The target was the cyanophage baseplate Pam3 plug gp18 domain-containing protein.

Target sequence: MITIPLLAGSENAHQQFSMQLDNNYIDFVINYVSYLEQPAWTVDLYRDGTPLIYGAMLEPNANIIGGYQLGIGSMVFIGEEVTLDNLGIDNSLNWTP

Starting minibinder sequence: RRLVVYPSEGGEDEDLVGPVLFAVVDDDDDPAFAMFMETPLTREQLEALAEQIADNFEDLDVEIDLDPELAEENRERFEEMLERFRSR

Predicted starting complex, target first:
């Protein structure tokens, strides 16, 4: 199990990184969205430049890739619901092969 | 194994570092884990990410070295790791 590193705060409201997860190179584009009825952090995922998921919301107990059978395991968000300042602090995004 | 941080060359702003490659390497400098952070970081944020990455591994020696002389010496390793990372 790998906990995906995440940065909170308005200065990180857009963050972008790449990681090797097993034999897959995954690009993460993460954005804080404040114009919704409830604030959200969203995740876009790409594999080798090919989009996998757009706009998955980080919600407690949700597998953000669970409905898609992408063959890269599971990414489950756990902990407290998000705020601008608590991402990766009161919660975590956990990858399991 | 150790966590090594490779900052980019082009930091004109002393408050920000980036892009940055984080790598967990074994004794032969072969990467066991890599993360490439594209958005620039403050020193505090870089240290927080390094700690989060290190928490995924037990008995990890953390080596955060932002010395320009050492960064220059690690340039070839940085480029080699980045190429592996992007060629998949």
């Amino acid at each position: 199990m790998i906990t995906i590193p995440l940065l909170a705060g308005s200065e990180n409201a857009h963050q972008q990184f790449s990681m090797q997860l097993d034999n897959n190179y995954i690009d993460f584009v993460i954005n804080y969205v404040s114009y919704l009825e409830q604030p959200a952090w969203t995740v876009d995922l790409y594999r080798d430049g090919t989009p996998l998921i757009y706009g998955a919301m980080l919600e407690p107990n949700a597998n953000i890739i669970g409905g898609y059978q992408l063959g890269i395991g599971s990414m489950v968000f756990i902990g407290e619901e998000v705020t601008l300042d608590n991402l990766g602090i009161d919660n975590s995004l956990n990858w399991t092969p | 194994r150790r966590l090594v941080v490779y900052p980019s060359e082009g930091g004109e702003d002393e408050d920000l570092v980036g892009p940055v490659l984080f790598a967990v390497v074994d004794d032969d400098d072969d990467p066991a884990f890599a993360m490439f952070m594209e958005t620039p970081l403050t020193r505090e944020q870089l240290e927080a990410l390094a700690e989060q990455i290190a928490d995924n591994f037990e008995d990890l020696d953390v080596e955060i070295d932002l010395d320009p002389e050492l960064a220059e010496e690690n340039r070839e390793r940085f480029e080699e790791m980045l190429e592996r990372f992007r060629s998949r």

All structures and binding effects described here were computed, not measured.

## Step 1

The binder received Phe36→His, Met37→Tyr, Glu38→Ser and Arg84→Leu. On and just beyond its third strand, Phe36 and Glu38 made backbone hydrogen bonds to target Ser18 and Gln16, and Met37 lay against target Phe17. Arg84, in the second helix, grazed target Tyr25.

The variant was predicted to associate about as readily as the starting design, which remained the incumbent. Leu84 made no lasting contact, but the other interactions persisted, probably because backbone pairing can accommodate different side chains.

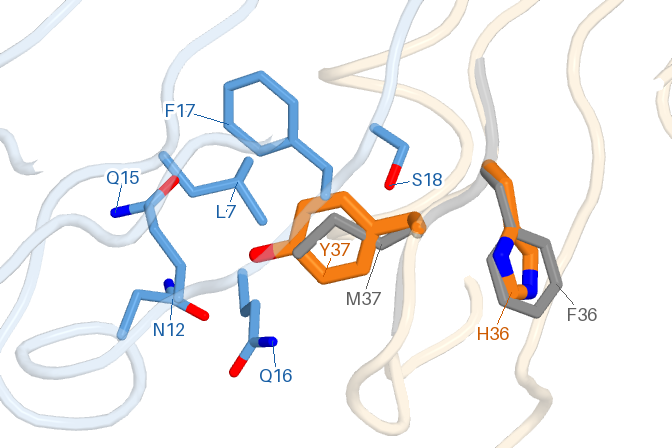
Met37→Tyr and Phe36→His near target Gln16, Phe17 and Ser18, with old side chains gray, new ones orange and target residues blue. Here and below, any dashes link polar atoms that lie close in one sampled model; the text goes by what most predictions agree on, which may be fewer bonds.

## Step 2

Glu38→Lys was combined with Phe85→Leu. Glu38 paired with target Gln16, and Phe85, in the second helix, covered target Ser18, Met19, Gln20 and Tyr25.

This binder was expected to bind more avidly and became the incumbent. Lys38 kept the pairing, hydrogen-bonded to target Ser18 and formed a salt bridge with target Asp27, while Leu85 retained only target Gln20. Reversing the charge near an aspartate plausibly helped, although neither mutation was tested alone.

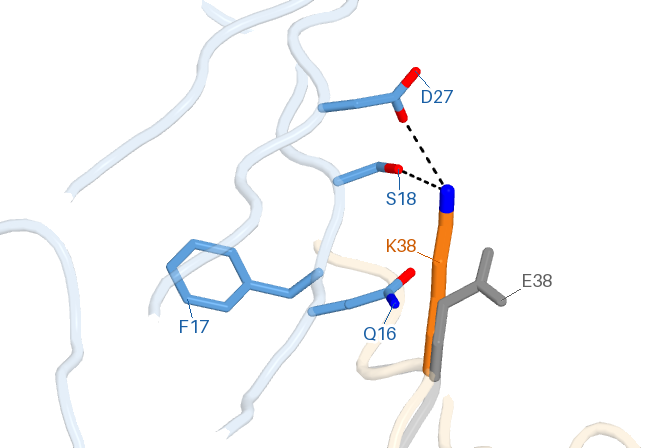
Glu38→Lys with target Gln16, Phe17, Ser18 and Asp27.

## Step 3

Gln45→Asn and Asn56→Leu altered the first helix. Gln45 hydrogen-bonded to target Glu11; Asn56 touched target Ile2 and Thr3 and bonded to the latter's backbone.

The modelled hold was neither appreciably tighter nor looser, and the incumbent stayed. Asn45 kept its bond and met target Leu7, whereas Leu56 only rested on target Thr3. Gain and loss may have balanced.

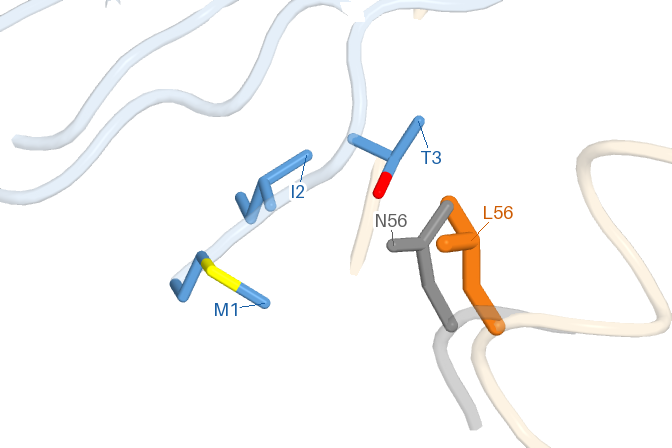
Asn56→Leu with target Met1, Ile2 and Thr3.

## Step 4

The mutations were Ala23→Val, Met37→Trp, Ala48→Arg and Leu82→Val. Met37 contacted target Phe17 and Leu82 target Tyr25. Ala23 (second strand) and Ala48 (first helix) had no stable partner.

Predictions indicated that this variant may well bind more tightly, and all four mutations were carried forward. Trp37 spanned target Leu7, Gln15 and Phe17, and Arg48 reached target Leu7 and the backbone of target Gly88. Val82 added target Gln20, while Val23 stayed clear. Greater burial around the leucine and phenylalanine was a likely contributor.

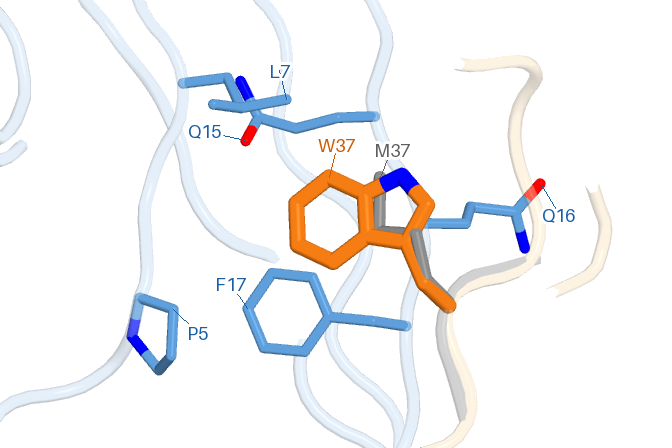
Met37→Trp with target Leu7, Gln15 and Phe17.

## Step 5

Lys38→Arg and Arg48→Pro accompanied Ile53→Leu and Leu85→Tyr. Lys38 engaged target Gln16, Phe17, Ser18 and Asp27, and Arg48 target Leu7 and Gly88. Ile53 touched target Pro5, and Leu85 target Gln20.

The model indicated a weakened interface, so the incumbent was retained. Leu53 kept its contact and Tyr85 added a hydrogen bond to target Gln20, but Arg38 held only target Gln16, despite its positive charge. Pro48 made no steady contact and may have distorted the first helix, where binder Gln45 and Leu49 also lost interactions.

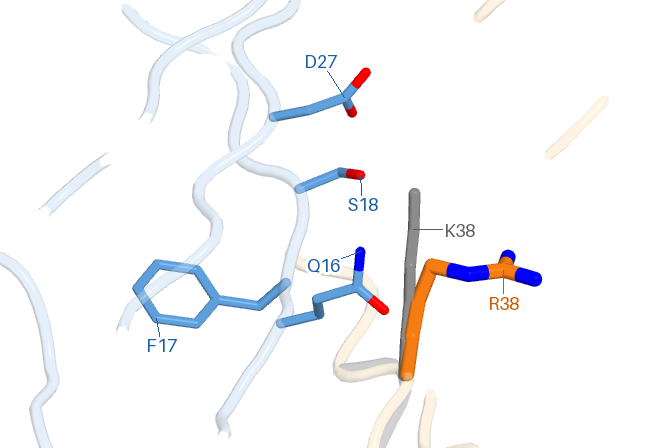
Lys38→Arg with target Gln16, Ser18 and Asp27.

## Step 6

Pro31→Ile changed a loop residue with no lasting target contact, and Phe33→Glu a third-strand residue lying against target Met19.

Association was predicted to occur less readily, and both were discarded. Ile31 found no partner, and Glu33 still met target Met19. A carboxylate probably suited that nonpolar side chain poorly, though losing proline could also have loosened the loop.

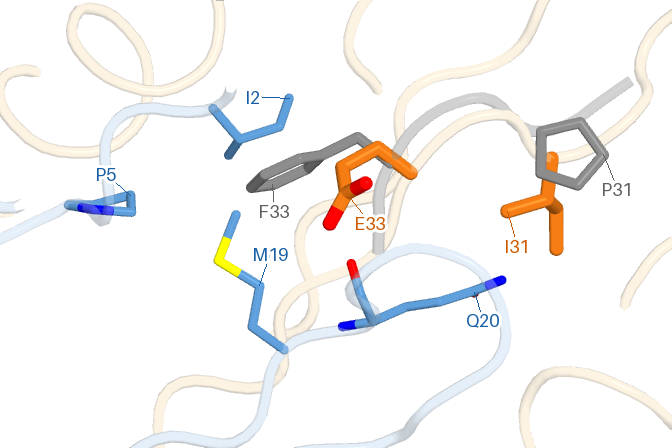
Phe33→Glu and Pro31→Ile near target Ile2, Pro5 and Met19.

## Step 7

Phe33→Met, Phe36→Asn, Lys38→Thr and Leu85→Asp were introduced together. The old residues contacted target Met19, Ser18, Gln16 and Gln20, respectively, with Lys38 also bridging to target Asp27.

The binder was expected to bind less avidly than the incumbent and was dropped. Met33 and Asn36 preserved their contacts, and Asp85 hydrogen-bonded to target Gln20 and Tyr25. The short, neutral Thr38 bonded only to target Gln16, so the missing salt bridge was one plausible cost.

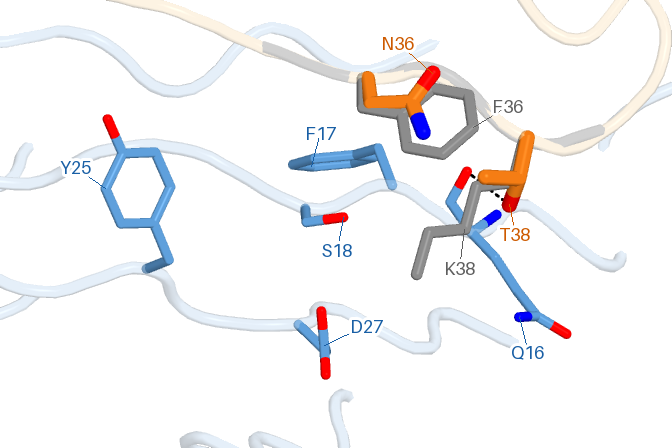
Lys38→Thr and Phe36→Asn with target Gln16, Ser18 and Asp27.

## Step 8

This step made Trp37→Ser, Thr39→Tyr, Arg48→Tyr and Arg88→Leu. Trp37 covered target Leu7, Gln15 and Phe17, and the loop residue Thr39 met target Gln15 and Gln16. Arg48 touched target Leu7 and Gly88, while the terminal Arg88 skimmed target Asn23.

The computed hold was far looser, and the incumbent stood. Tyr48 preserved arginine's contacts, Tyr39 shifted to target His14, and Leu88 settled near target Tyr25. Ser37, however, scarcely reached the target. Uncovering the patch beneath the indole probably contributed, along with hydrogen bonds lost from binder Lys38 and Gln52.

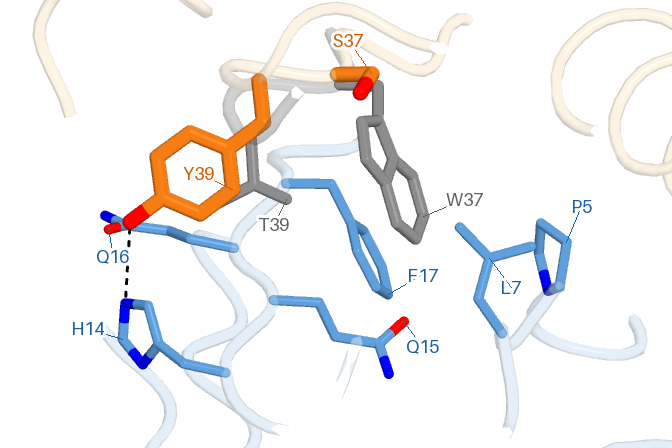
Thr39→Tyr and Trp37→Ser with target Leu7, His14, Gln15 and Phe17.

## Step 9

Met35→Leu and Leu49→Ile joined Leu85→Glu and Arg86→Lys. On the third strand, Met35 sat among target Pro5, Phe17 and Met19; on the first helix, Leu49 met target Pro5 and Leu7. Leu85 touched target Gln20, and Arg86 formed a salt bridge with target Asp48.

By prediction, this variant may well bind less tightly, and it was not kept. Leu35, Ile49 and Lys86 retained their partners, Glu85 moved to target Tyr25, and binder Ile53 left target Pro5. Altered branching may have disturbed the nonpolar fit, but the contacts gave no clear cause.

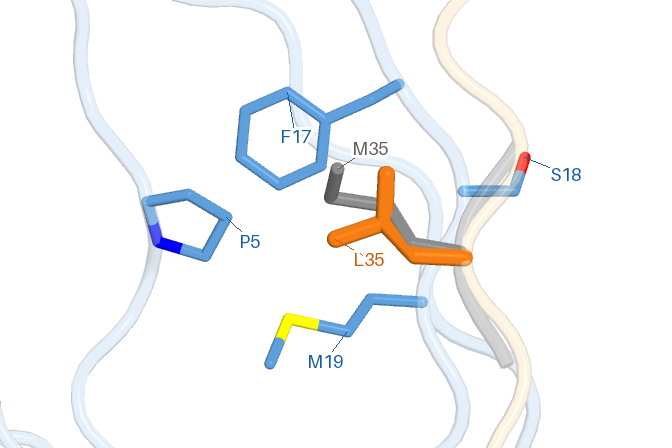
Met35→Leu with target Pro5, Phe17 and Met19.

## Step 10

Leu49→Tyr replaced a residue resting on target Pro5 and Leu7, and Arg86→Phe the salt-bridge partner of target Asp48.

The modelled interface was greatly weakened, leaving the incumbent in place. Tyr49 kept only target Pro5, and binder Gln52 lost its bond to the backbone of target Leu6, suggesting crowding. Phe86 exchanged the salt bridge for target Gln20 and Tyr25, while binder Val82 and Leu85 lost contacts there.

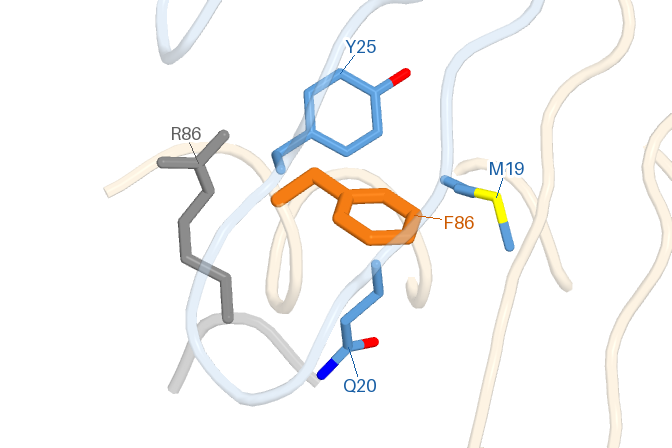
Arg86→Phe near target Gln20 and Tyr25, with the old binder overlaid on the new pose.

## Step 11

Ala34→Asn was paired with Phe78→Met. Ala34 made a backbone hydrogen bond to target Gln20, and Phe78, in the second helix, brushed target Tyr25.

The variant was predicted to associate less readily and was set aside. Asn34 kept the bond, while Met78 had no steady partner. Binder Ile53 left target Pro5 and binder Arg86 lost its salt bridge, suggesting an indirect shift of the helices.

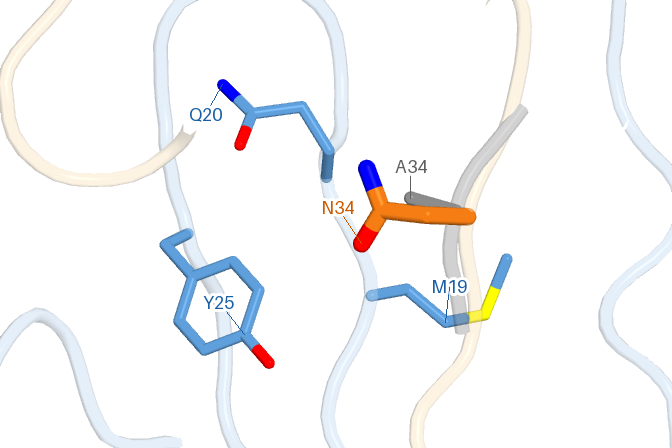
Ala34→Asn with target Met19, Gln20 and Tyr25.

## Step 12

The binder received Phe33→Trp, Arg48→Ser, Arg86→Lys and Arg88→Pro. Phe33 touched target Met19, Arg48 target Leu7 and Gly88, and Arg86 target Asp48; Arg88 grazed target Asn23.

Less avid binding was expected, and the incumbent was unchanged. Trp33 added a bond to the backbone of target Gln20, Lys86 kept the salt bridge, and Pro88 made no lasting contact. Ser48 hardly reached target Leu7, and its short reach may have outweighed any gain.

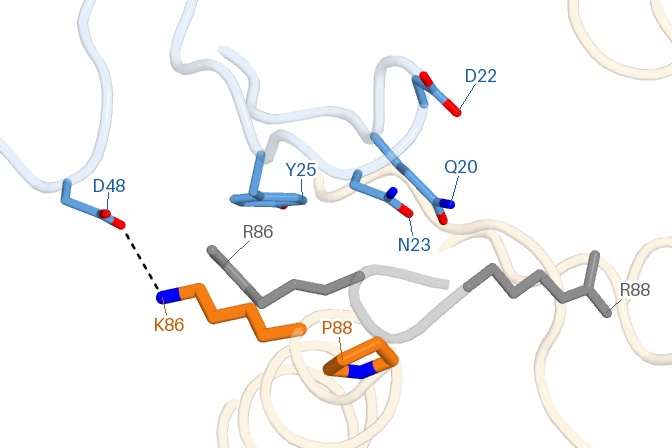
Arg86→Lys and Arg88→Pro near target Asn23, Tyr25 and Asp48.

## Step 13

Phe33→Leu, Phe36→Glu and Trp37→Pro altered the third strand, and Glu63→Val the fourth. Phe33 met target Met19, Phe36 paired with target Ser18, and Trp37 covered target Leu7, Gln15 and Phe17. Glu63 lay outside the interface.

The predicted hold was looser, and none was adopted. Leu33 gained target Ile2, Glu36 bonded to target Tyr25, and Val63 remained uninvolved. Pro37 made only marginal contact, and neighboring Lys38 lost target Ser18 and Asp27. Proline probably both removed nonpolar cover and strained the strand.

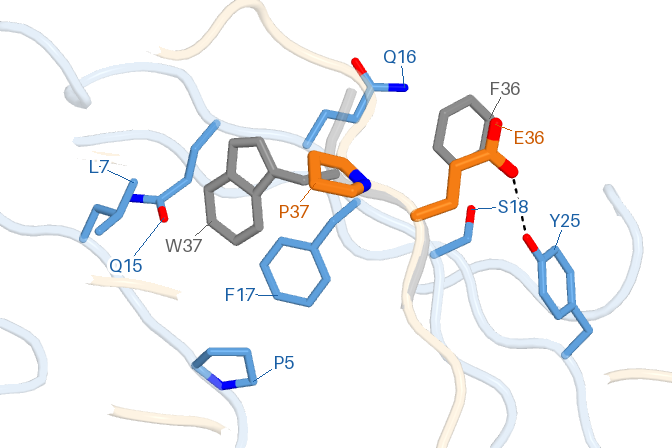
Trp37→Pro and Phe36→Glu with target Leu7, Phe17, Ser18 and Tyr25.

## Step 14

The mutations were Phe33→Tyr, Lys38→Gly, Leu49→Phe and Phe57→Val. Phe33 lay on target Met19, Lys38 linked target Gln16, Ser18 and Asp27, and Leu49 met target Pro5 and Leu7. The loop residue Phe57 skimmed target Ile2.

The calculation suggested that this variant may well bind far less tightly, and it was discarded. No reliable bound arrangement emerged, so new contacts could not be assigned. Removal of the lysine and added bulk at position 49 were possible causes.

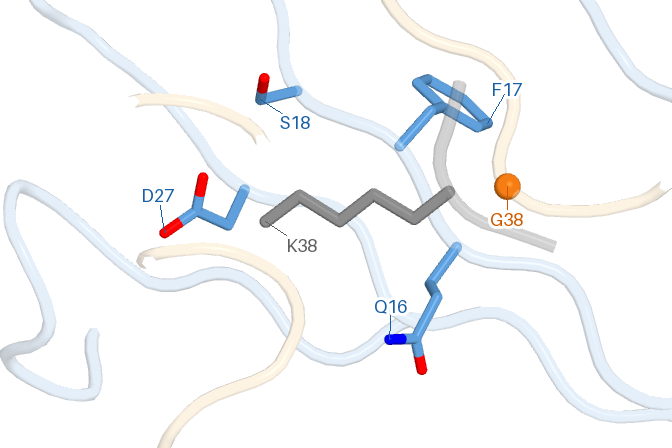
Lys38→Gly with target Gln16, Ser18 and Asp27.

## Step 15

Arg48→Asn accompanied Val82→Glu, Leu85→Arg and Arg88→Pro. Arg48 contacted target Leu7 and Gly88, Val82 target Gln20 and Tyr25, and Leu85 target Gln20. Arg88 lightly touched target Asn23.

The model showed a weaker interface, and the incumbent remained. Asn48 kept only target Leu7, Glu82 and Arg85 made glancing contacts, and Pro88 had no stable partner. Charged side chains may have favored solvent over packing against the target's sheet.

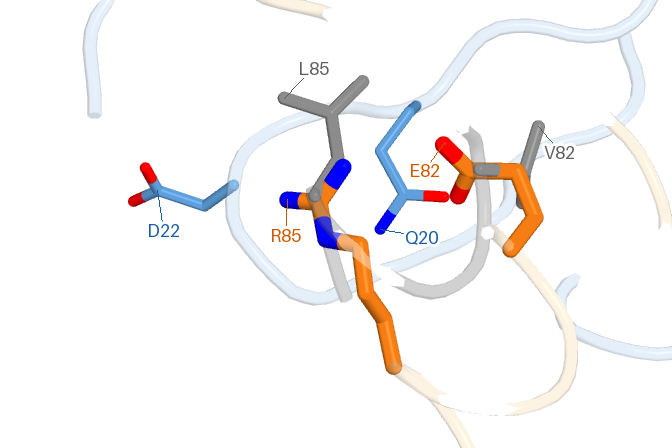
Leu85→Arg and Val82→Glu near target Gln20 and Asp22, with the old binder overlaid on the new pose.

## Step 16

Phe33→Tyr was combined with Gln52→Tyr. Phe33 touched target Met19; Gln52, in the first helix, lay on target Pro5 and bonded to the backbone of target Leu6.

The variant was predicted to associate far less readily and was dropped. Tyr33 kept its contact. Tyr52 stayed on target Pro5 but bonded to the backbone of target Gly88 instead, and binder Ile53 left that proline. The rigid ring may have fitted poorly, although the hydroxyl added at position 33 could also have mattered.

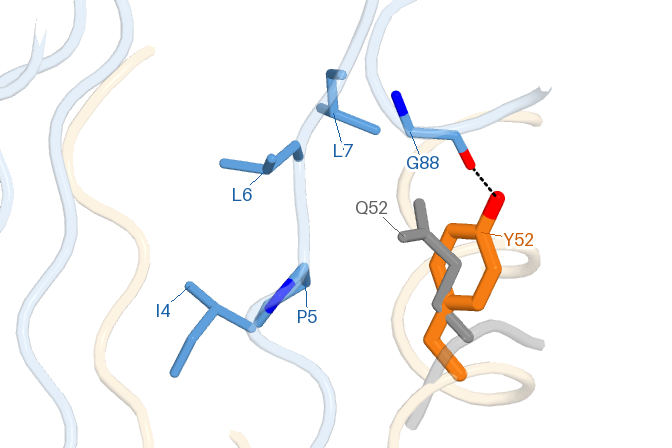
Gln52→Tyr with target Pro5, Leu6 and Gly88.

## Step 17

This step made Phe36→Leu, Leu41→Val, Phe57→Tyr and Leu85→Tyr. Phe36 paired with target Ser18, and Leu85 rested on target Gln20. The loop residues Leu41 and Phe57 brushed target Leu7 and Ile2, respectively.

The binder was expected to bind less avidly, so the incumbent stayed. Tyr85 only grazed target Gln20 and Asn23, while the other three kept their contacts. These small differences did not clearly explain the result.

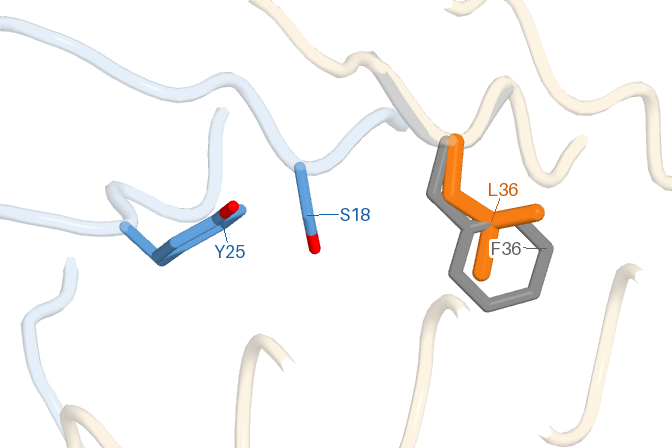
Phe36→Leu with target Ser18 and Tyr25.

## Step 18

Ala34→Thr, Gln45→Phe, Asn56→Gln and Arg88→Gln were made together. Ala34 paired with target Gln20, Gln45 met target Leu7 and Glu11, Asn56 met target Ile2 and Thr3, and Arg88 skimmed target Asn23.

The computed hold was looser, and the variant was not kept. Thr34 preserved the pairing, Phe45 lost the hydrogen bond to target Glu11, and Gln56 held only target Thr3. Gln88 lay across target Tyr25 and bonded to target Asp48, but binder Arg86 lost its salt bridge and Val82 and Leu85 lost packing. The new terminal contacts may have displaced more useful ones.

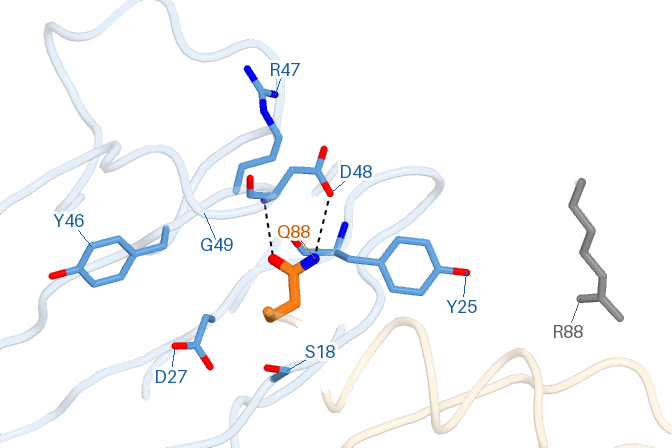
Arg88→Gln near target Tyr25, Asp27 and Asp48, with the old binder overlaid on the new pose.

## Step 19

The binder received Ala32→Glu, Thr39→Ile, Gln52→Met and Leu66→Pro. Thr39 touched target Gln15 and Gln16, and Gln52 target Pro5 and Leu6, each making a hydrogen bond to the target's backbone. Ala32 (third strand) and Leu66 (a loop) had no steady partner.

Predictions indicated that this variant may well bind more tightly, and it became the incumbent. Ile39 and Met52 packed against the same partners without those bonds, while Glu32 and Pro66 stayed clear. Binder Phe78 settled onto target Ser18 and Tyr25, although Ala34 lost its backbone pairing and Ile53 its contact. Nonpolar packing may have repaid these losses, but no mutation was isolated.

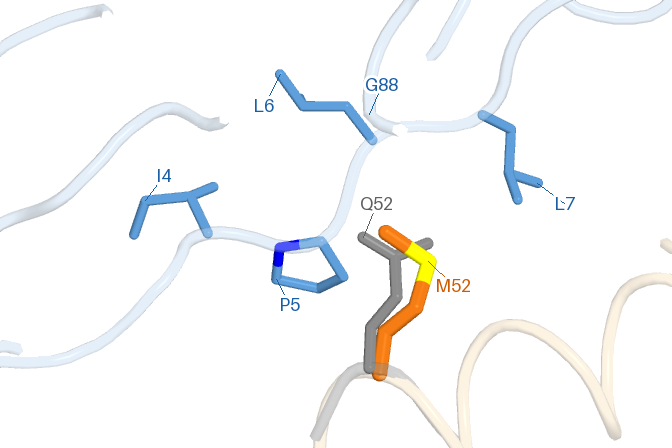
Gln52→Met with target Pro5, Leu6 and Leu7.

## Final design and target preferences

The best design combined the mutations of steps 2, 4 and 19. It had a confidently modelled interface and was predicted to bind far better than the starting design.

Final sequence: RRLVVYPSEGGEDEDLVGPVLFVVVDDDDDPEFAMFWKIPLTREQLERLAEMIADNFEDLDVEIDPDPELAEENRERFEEMVERLRSR

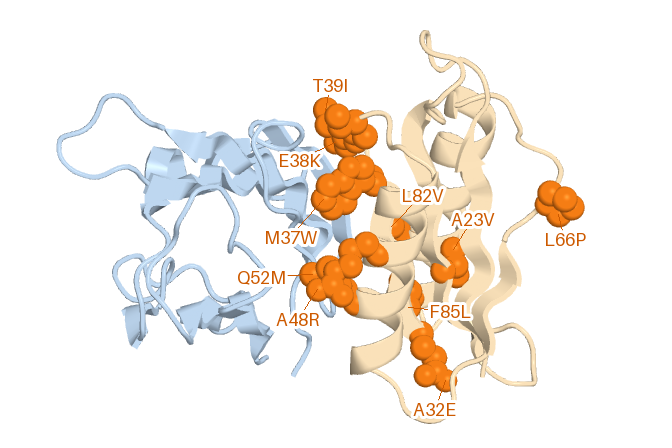
The final complex, with the target pale blue, the binder pale orange and side chains differing from the start shown as orange spheres.

Because mutations always came in groups, preferences at single positions remained inferences. The predictions favored a binder strand paired through positions 36 and 38 with target Ser18 and Gln16. Along it, Phe33, Met35 and a large aromatic, Trp37, covered the nonpolar surface formed by target Pro5, Leu7, Phe17 and Met19. Lys38 supplied a positive charge to target Asp27, and Ile39 packed beside it.

In the binder's first helix, the predictions favored a long side chain at 48 and aliphatic Leu49 and Met52 over target Pro5 to Leu7. In the second, they favored Phe78 and compact, nonpolar Val82 and Leu85 around target Gln20 and Tyr25, with Arg86 facing target Asp48.

Predicted binding fell in variants carrying serine or proline at 37, aromatic rings at 49 or 52, or charges at 82 or 85, and in every variant that replaced Phe33, Lys38 or Arg48. Extra hydrogen bonds or terminal contacts gave no predicted advantage when the central packing or salt bridges were given up.